Client: The target is bacteriophage lambda head decoration protein D: MAKYLEPQKAEGVSVIPIFQKVLETDRGGYSLSKTGLTEGEILPAGTAMTFDEKTRVAKKAKADGSDVKGLLYDSVKIVENAPVAIVVRGTVYKNRIPEASRAEAIIKALPLIRFSESF

The starting nanobody, numbered sequentially along its chain, is: QVQLVESGGGLVQPGGSLRLSCAASGFTGELGAMGWYRQAPGKQRELVARFFFGSPPYYADSVKGRFTISGDNAKNTVYLQMNSLKPEDTAVYYCNAGIHDLSRGGGLYAYWGQGTQVTVSS

The predicted pose of the binder on its target:
């Protein structure tokens, strides 16, 4: 029986989670655009992201929050077309994500994500 | 040392089927995502199908209903079942994986295979 359709977190190590609950990511995720980023560095989980559902390209959202559509699920090494999963609905631990992602404009733009004050 | 090895490509007539396989090895950690891209002559590489383990897959509109991606997490292997093949499916198909590689620190690292040729011609 094929097992690829079962919901399954790709986690084999002990890490401190940044999401309390993930309710939705888009199917198959997106392909990262490195535009405006430094290749080889780590893009941290919780980074505010934007994406295009037709092209399947995602990039870091603007600092002012005007285009933000979700939060990066997992930290990723920045290279063109790296696979990225983006949380569009759920609960995130506010204190475990990048400071820029906790800006009021970002939080307001993501009403389906609860920013929990829990540690 | 991470290796993604594709197999299953070949020459097939329109309407035929092929099954591609991609096995990942040479890492410590867990697969996060696996998928297939393709590149036809003179075109840019395009995403065909991908899933993150635990989530339903994405398919490009041009292949929906004809291609099925599946995986075997225990074998670190992904498959692409390609049915009702058309000449426009002719391309080199590349396996792509996002891996939590513990030897390289935190985060998901992307890897590519060398590609396997699929040719659909009468």
């Amino acid at each position: 029986m094929a097992k690829y359709l079962e919901p399954q977190k790709a986690e084999g190590v002990s890490v401190i989670p940044i999401f309390q609950k993930v309710l939705e990511t888009d199917r198959g995720g997106y392909s990262l655009s490195k535009t405006g980023l430094t290749e080889g560095e780590i893009l941290p989980a919780g980074t505010a992201m934007t994406f295009d559902e037709k092209t399947r390209v995602a990039k870091k959202a603007k600092a002012d929050g005007s285009d933000v559509k979700g939060l990066l699920y997992d930290s990723v090494k920045i290279v063109e077309n790296a696979p990225v999963a983006i949380v569009v609905r759920g609960t995130v631990y506010k204190n475990r994500i990048p400071e820029a992602s906790r800006a009021e404009a970002i939080i307001k733009a993501l009403p389906l994500i609860r920013f929990s004050e829990s540690f | 040392q991470v290796q993604l090895v594709e197999s299953g490509g070949g020459l097939v007539q329109p309407g035929g089927s092929l099954r591609l396989s991609c096995a990942a090895s040479g890492f410590t950690g867990e697969l996060g995502a696996m998928g297939w891209y393709r590149q036809a002559p003179g075109k840019q590489r395009e995403l065909v199908a991908r899933f993150f383990f635990g989530s339903p897959p994405y398919y490009a509109d041009s292949v929906k209903g004809r291609f099925t991606i599946s995986g075997d997490n225990a074998k670190n292997t992904v498959y692409l079942q390609m049915n009702s093949l058309k000449p426009e499916d002719t391309a080199v198909y590349y396996c792509n994986a996002g891996i939590h590689d513990l030897s390289r620190g935190g985060g998901l690292y992307a890897y590519w295979g060398q590609g396997t040729q699929v040719t659909v011609s009468s």

Consultant: All structures and outcomes here are computed rather than measured, with each effect judged by comparing predicted interfaces.

Client: The first design makes Y58W and Y59Q in the binder's CDR2. Y58 rests against target G28 and R56, while Y59 has no stable contact. What happens?

Consultant: The modelled interface improves, and this design becomes the parent, the base for further edits. W58 keeps target R56 and trades G28 for R27. Its larger ring plausibly offers more surface to the two arginines, whose positive charges suit aromatic faces. Q59 stays off the target, though its share of the gain cannot be separated.

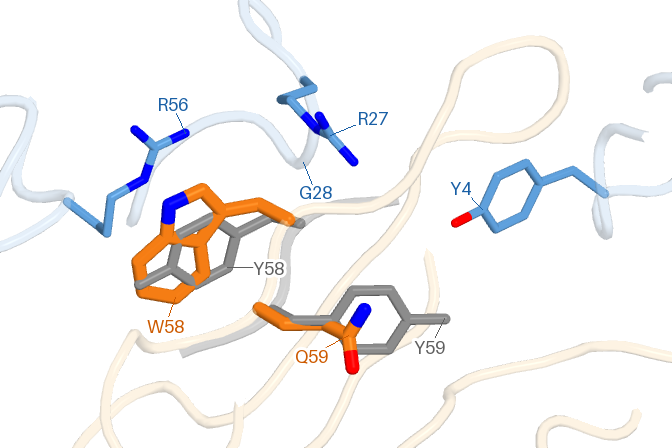
Y58W and Y59Q near target R27, G28 and R56, with old side chains gray, new ones orange and target residues blue. In every panel, a dashed line is a polar contact in that particular model; the discussion ignores those that don't recur across predictions.

Client: What about F52Y with L102A? Binder F52 lies against target G28, G29, P83, V84 and A85. L102, in CDR3, has no lasting contact in this parent.

Consultant: That design scores far below the parent. Y52 gains a hydrogen bond to target D74 but loses G29, and A102 remains unengaged. The added hydroxyl may fit poorly in this snug, largely nonpolar patch, even with a partner available.

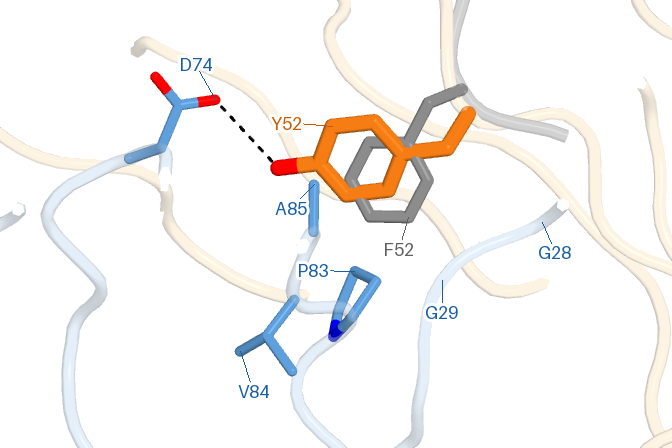
F52Y among target G28, G29, D74 and P83 to A85.

Client: And F51D with A97V? Binder F51 grazes target Y4 and G28, and A97, in CDR3, just reaches target P83.

Consultant: It comes out behind in the prediction, and the binder shifts. D51 loses those faint contacts, while V97 still only brushes P83. The contacts explain little, though a charge replacing a hydrophobic residue could disturb the base of CDR2.

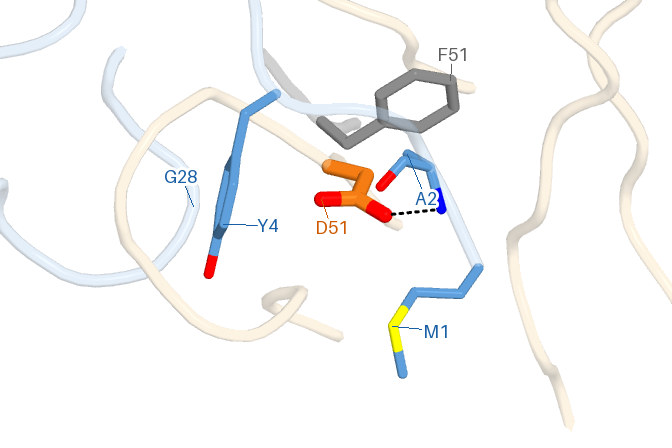
F51D with target M1, A2, Y4 and G28.

Client: Suppose F52Y comes with P56L. F52 covers the target's G28 and P83 patch, and binder P56 shares a backbone hydrogen bond with G28.

Consultant: The modelled interface deteriorates sharply, and the binder cannot be placed reliably, so there are no new contacts to read. Leucine could make the same backbone bond, but proline's rigidity may help position it. Either edit could be responsible.

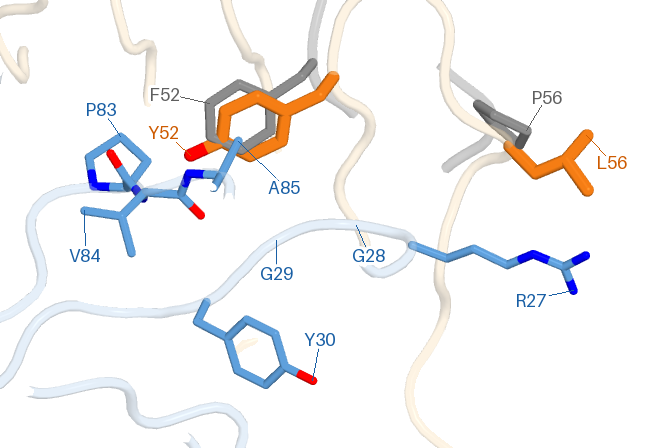
F52Y and P56L beside target R27 to Y30 and P83 to A85.

Client: How do G54D and W58R fare? Binder G54 skims target Y4 and L5, and W58 leans on target R27 and R56.

Consultant: They are predicted to be strongly deleterious, leaving no trustworthy pose. An arginine at 58 would remove the aromatic surface and bring positive charge beside two target arginines. Repulsion is a reasonable inference, although G54D may contribute.

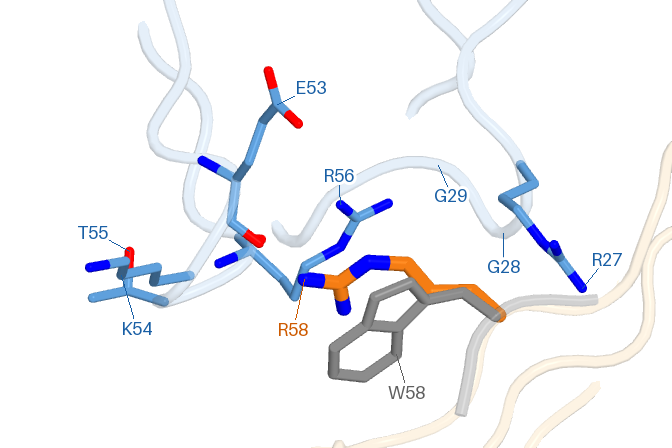
W58R, with the variant laid onto the parent's pose, near target R27, G28 and R56.

Client: What if F52Y is paired with H100Y? F52 sits on the target's nonpolar patch, and H100, in CDR3, hydrogen bonds to target D74.

Consultant: This design underperforms by a wide margin in silico, and its placement is uncertain. A longer tyrosine at 100 might miss the geometry that histidine offers D74, but F52Y could also account for the loss.

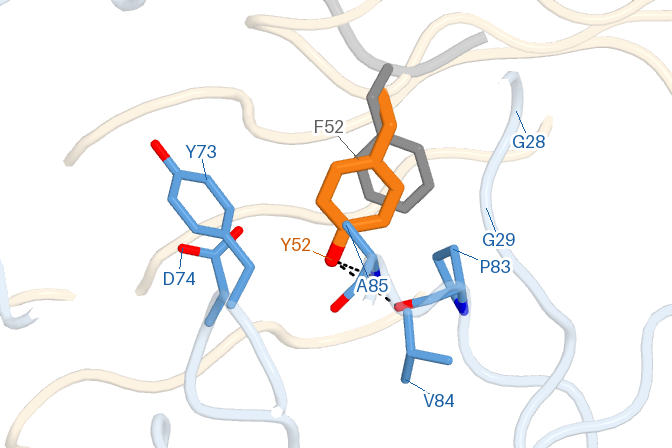
F52Y with target G28, G29, Y73, D74 and P83 to A85.

Client: Consider G54H and S55P. Both binder positions make only glancing contact, G54 with target Y4 and L5, and S55 with target T25.

Consultant: The pair comes out far behind, with no dependable binding arrangement. Losing such light contacts hardly explains that. Proline restricts the backbone and histidine adds bulk, so together they may reshape the CDR2 turn between F52 and W58.

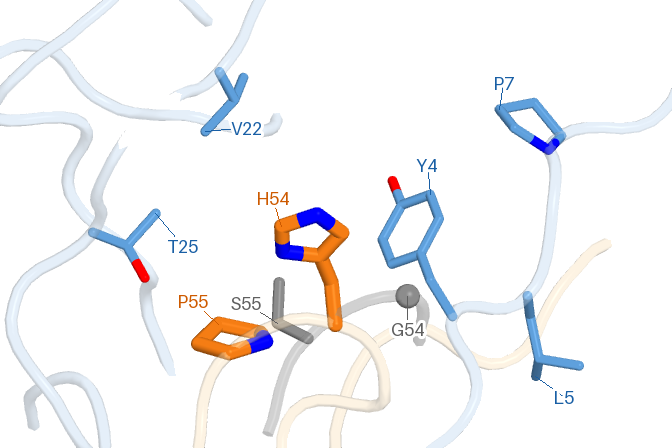
G54H and S55P near target Y4, L5 and T25.

Client: In CDR3, what do L108N and Y109D do? L108 forms backbone hydrogen bonds with target S75 and K77 and touches V76 and P83. Y109 lies along K77.

Consultant: They are predicted to be roughly neutral, so the parent stays. The pose shifts, and N108 loses the nonpolar contacts but keeps the backbone bonds. D109 still meets K77, where its negative charge may offer some compensation. This stretch seems to rely mainly on its backbone.

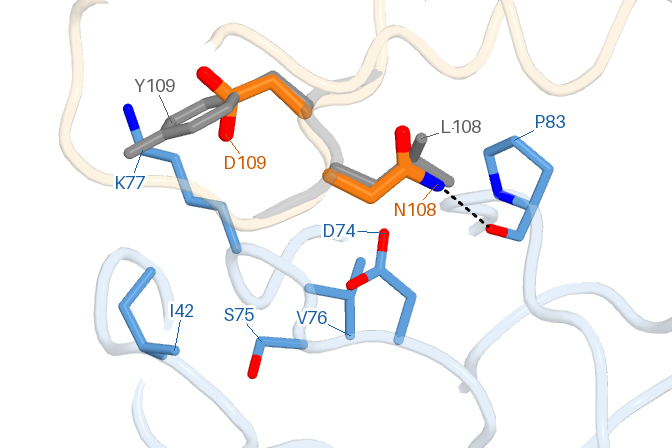
L108N and Y109D alongside target S75, V76, K77 and P83.

Client: What about combining F52Y and W58R? That changes both the ring on target G28, G29 and P83 to A85 and the ring against target R27 and R56.

Consultant: The design scores below the parent and docks differently. Y52 now contacts target N95, R96 and F119, with a hydrogen bond to R96, and R58 also meets F119. The move suggests that the original site no longer suits the edited CDR2.

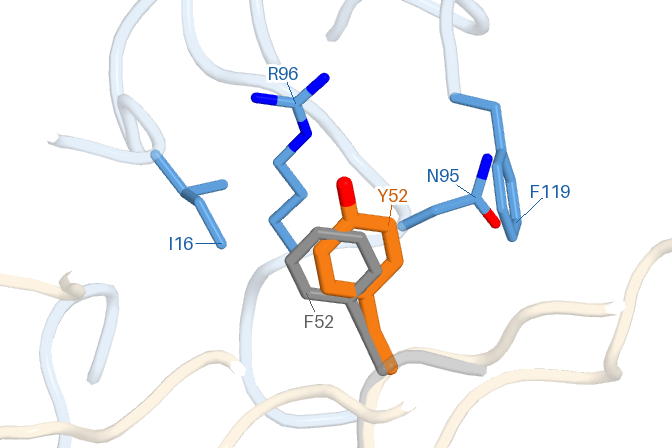
F52Y, with the old binder laid onto the new pose, near target N95, R96 and F119.

Client: And G54P with L108I? G54 lightly touches target Y4 and L5. L108 pairs with the backbone of target S75 and K77 and contacts V76 and P83.

Consultant: It scores about level with the parent, which is retained. I108 preserves the backbone bonds and rests against target D74 and V76, while P54 has no persistent contact. Elsewhere, binder S55 gains target R27, and binder R50 stops pressing against target Y30. Position 54 apparently need not be glycine.

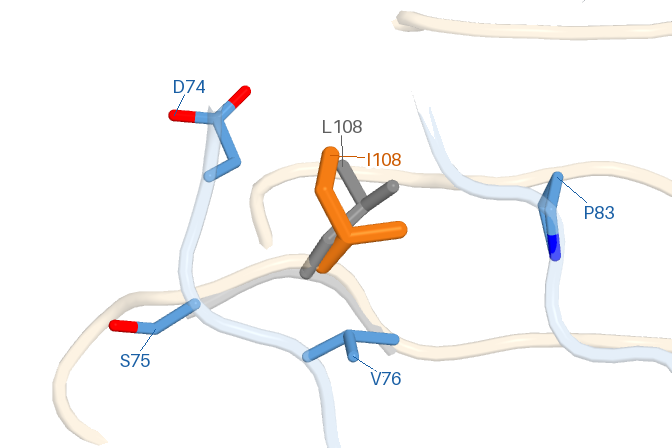
L108I beside target D74, S75, V76 and P83.

Client: How about R50Y with G54S? Binder R50 hydrogen bonds to the backbone of target G28 and Y30 and lies against Y30 and P83. G54 has its faint contact with target Y4 and L5.

Consultant: The modelled interface deteriorates greatly, and the binder adopts another pose. Y50 meets target F119, while S54 touches target P98 and hydrogen bonds with I97 and R102. Tyrosine cannot reproduce arginine's spread of hydrogen bond donors, which probably matters here, though the edits are not separated.

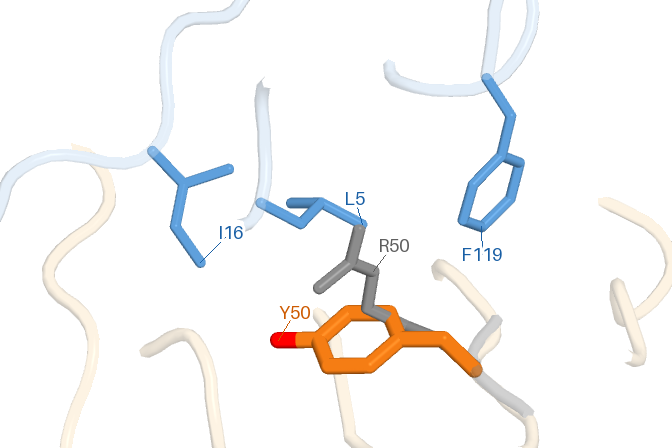
R50Y, with the old binder laid onto the new pose, near target L5, I16 and F119.

Client: Take F53Y with W58R. Binder F53 has no consistent target contact, and W58 sits against target R27 and R56.

Consultant: In silico it underperforms severely, and no convincing pose emerges. F53Y is a small change at a position without a contact, so suspicion falls mainly on placing arginine beside the target's arginines.

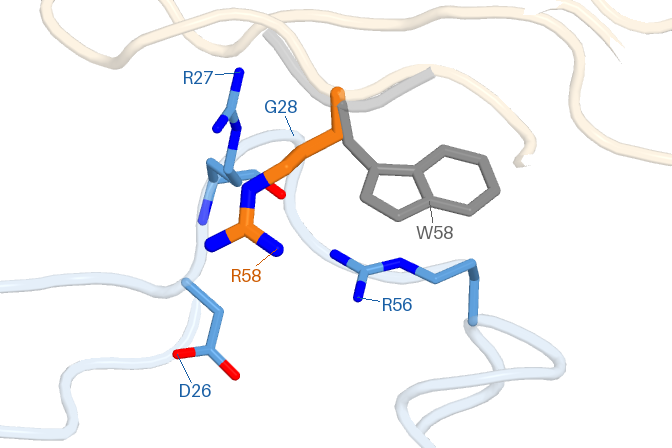
W58R, with the variant laid onto the parent's pose, beside target D26, R27, G28 and R56.

Client: What happens with E30D in CDR1 and G106L in CDR3? E30 just reaches target K9, and G106 brushes target I42, S75 and V76.

Consultant: This one comes out ahead in the prediction, and both edits pass into the new parent. L106 settles against S75, while D30 remains marginal to K9. The leucine plausibly fills space that glycine leaves empty, but the gain belongs to the pair.

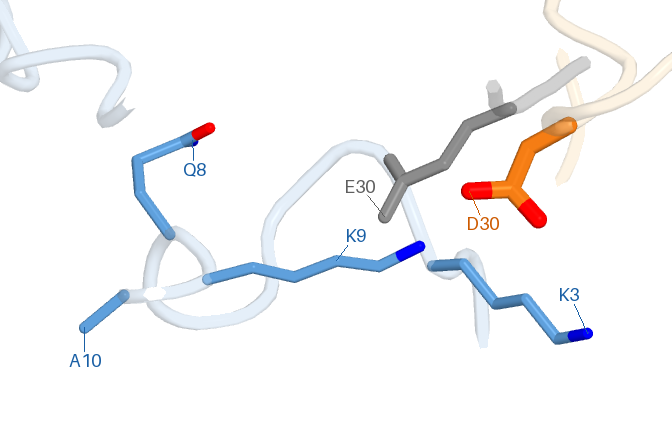
E30D near target K3, Q8, K9 and A10.

Client: From that parent, what about L106G and G107D? L106 rests on target S75, which binder G107 only grazes.

Consultant: The result scores far below the parent, with no reliable placement. Earlier parents dock with glycine at 106, so G107D is the likelier cause. Aspartate may crowd or strain the loop just before the backbone bonds of binder L108.

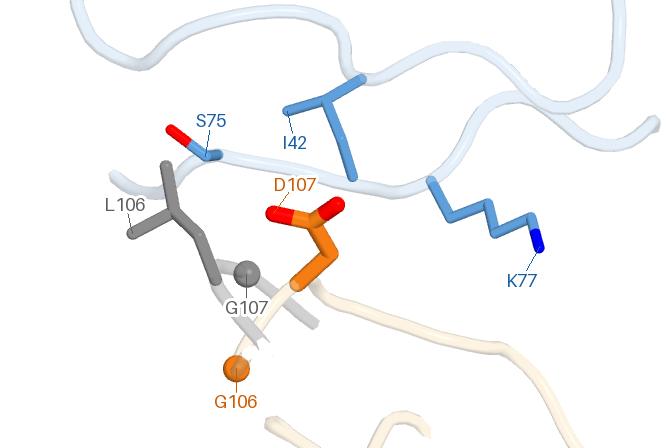
L106G and G107D, with the variant laid onto the parent's pose, near target I42, S75 and K77.

Client: And R50T with W58D? In this parent, R50 hydrogen bonds to target S31 and the backbone of G28, G29 and Y30, and touches Y30 and P83. W58 contacts target R27 and R56.

Consultant: The combination is predicted to be highly deleterious, and the pose is unresolved. Threonine is probably too short to maintain the R50 network. Aspartate might seem suited to the target's arginines, but any attraction fails to offset what the two edits remove.

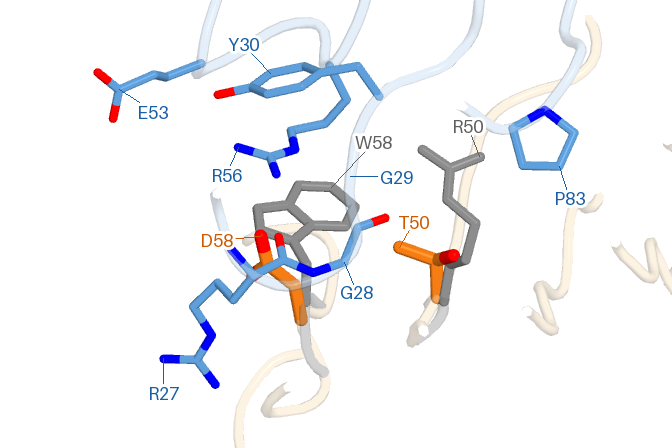
R50T and W58D, with the variant laid onto the parent's pose, near target R27 to Y30, R56 and P83.

Client: Which design is best overall?

Consultant: The one carrying E30D, Y58W, Y59Q and G106L, which scores far above the start and has a confidently predicted interface: QVQLVESGGGLVQPGGSLRLSCAASGFTGDLGAMGWYRQAPGKQRELVARFFFGSPPWQADSVKGRFTISGDNAKNTVYLQMNSLKPEDTAVYYCNAGIHDLSRGLGLYAYWGQGTQVTVSS

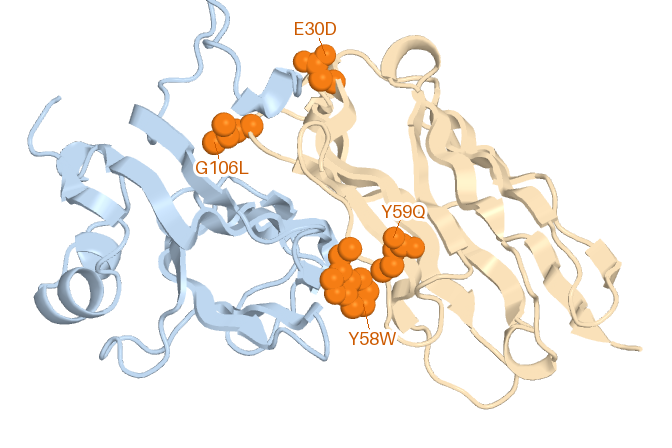
The whole final complex, with the target pale blue, the binder pale orange and side chains that differ from the start as orange spheres.

Client: So what does this target want from a binder?

Consultant: The predictions favor an interface built around CDR2, although paired edits make each assignment an inference. Position 50 suits arginine, which donates hydrogen bonds along target G28 to S31. Position 52 suits phenylalanine against target G28, G29 and P83 to A85. Position 58 suits a broad aromatic ring against target R27 and R56.

In CDR3, the favored design keeps H100 bonded to target D74, puts leucine at 106 against S75, and pairs the backbone of 108 with S75 and K77. Side chains at 108 and 109 have some latitude. Framework residues Y37 and L47 add contacts with target S31 and R56, respectively, though no edit tests them.

The predictions disfavor designs that replace R50, add a hydroxyl at 52, or put either charge at 58. They also suggest caution at binder positions 51, 55, 56 and 107, where a side chain with little target contact may still shape a binding loop.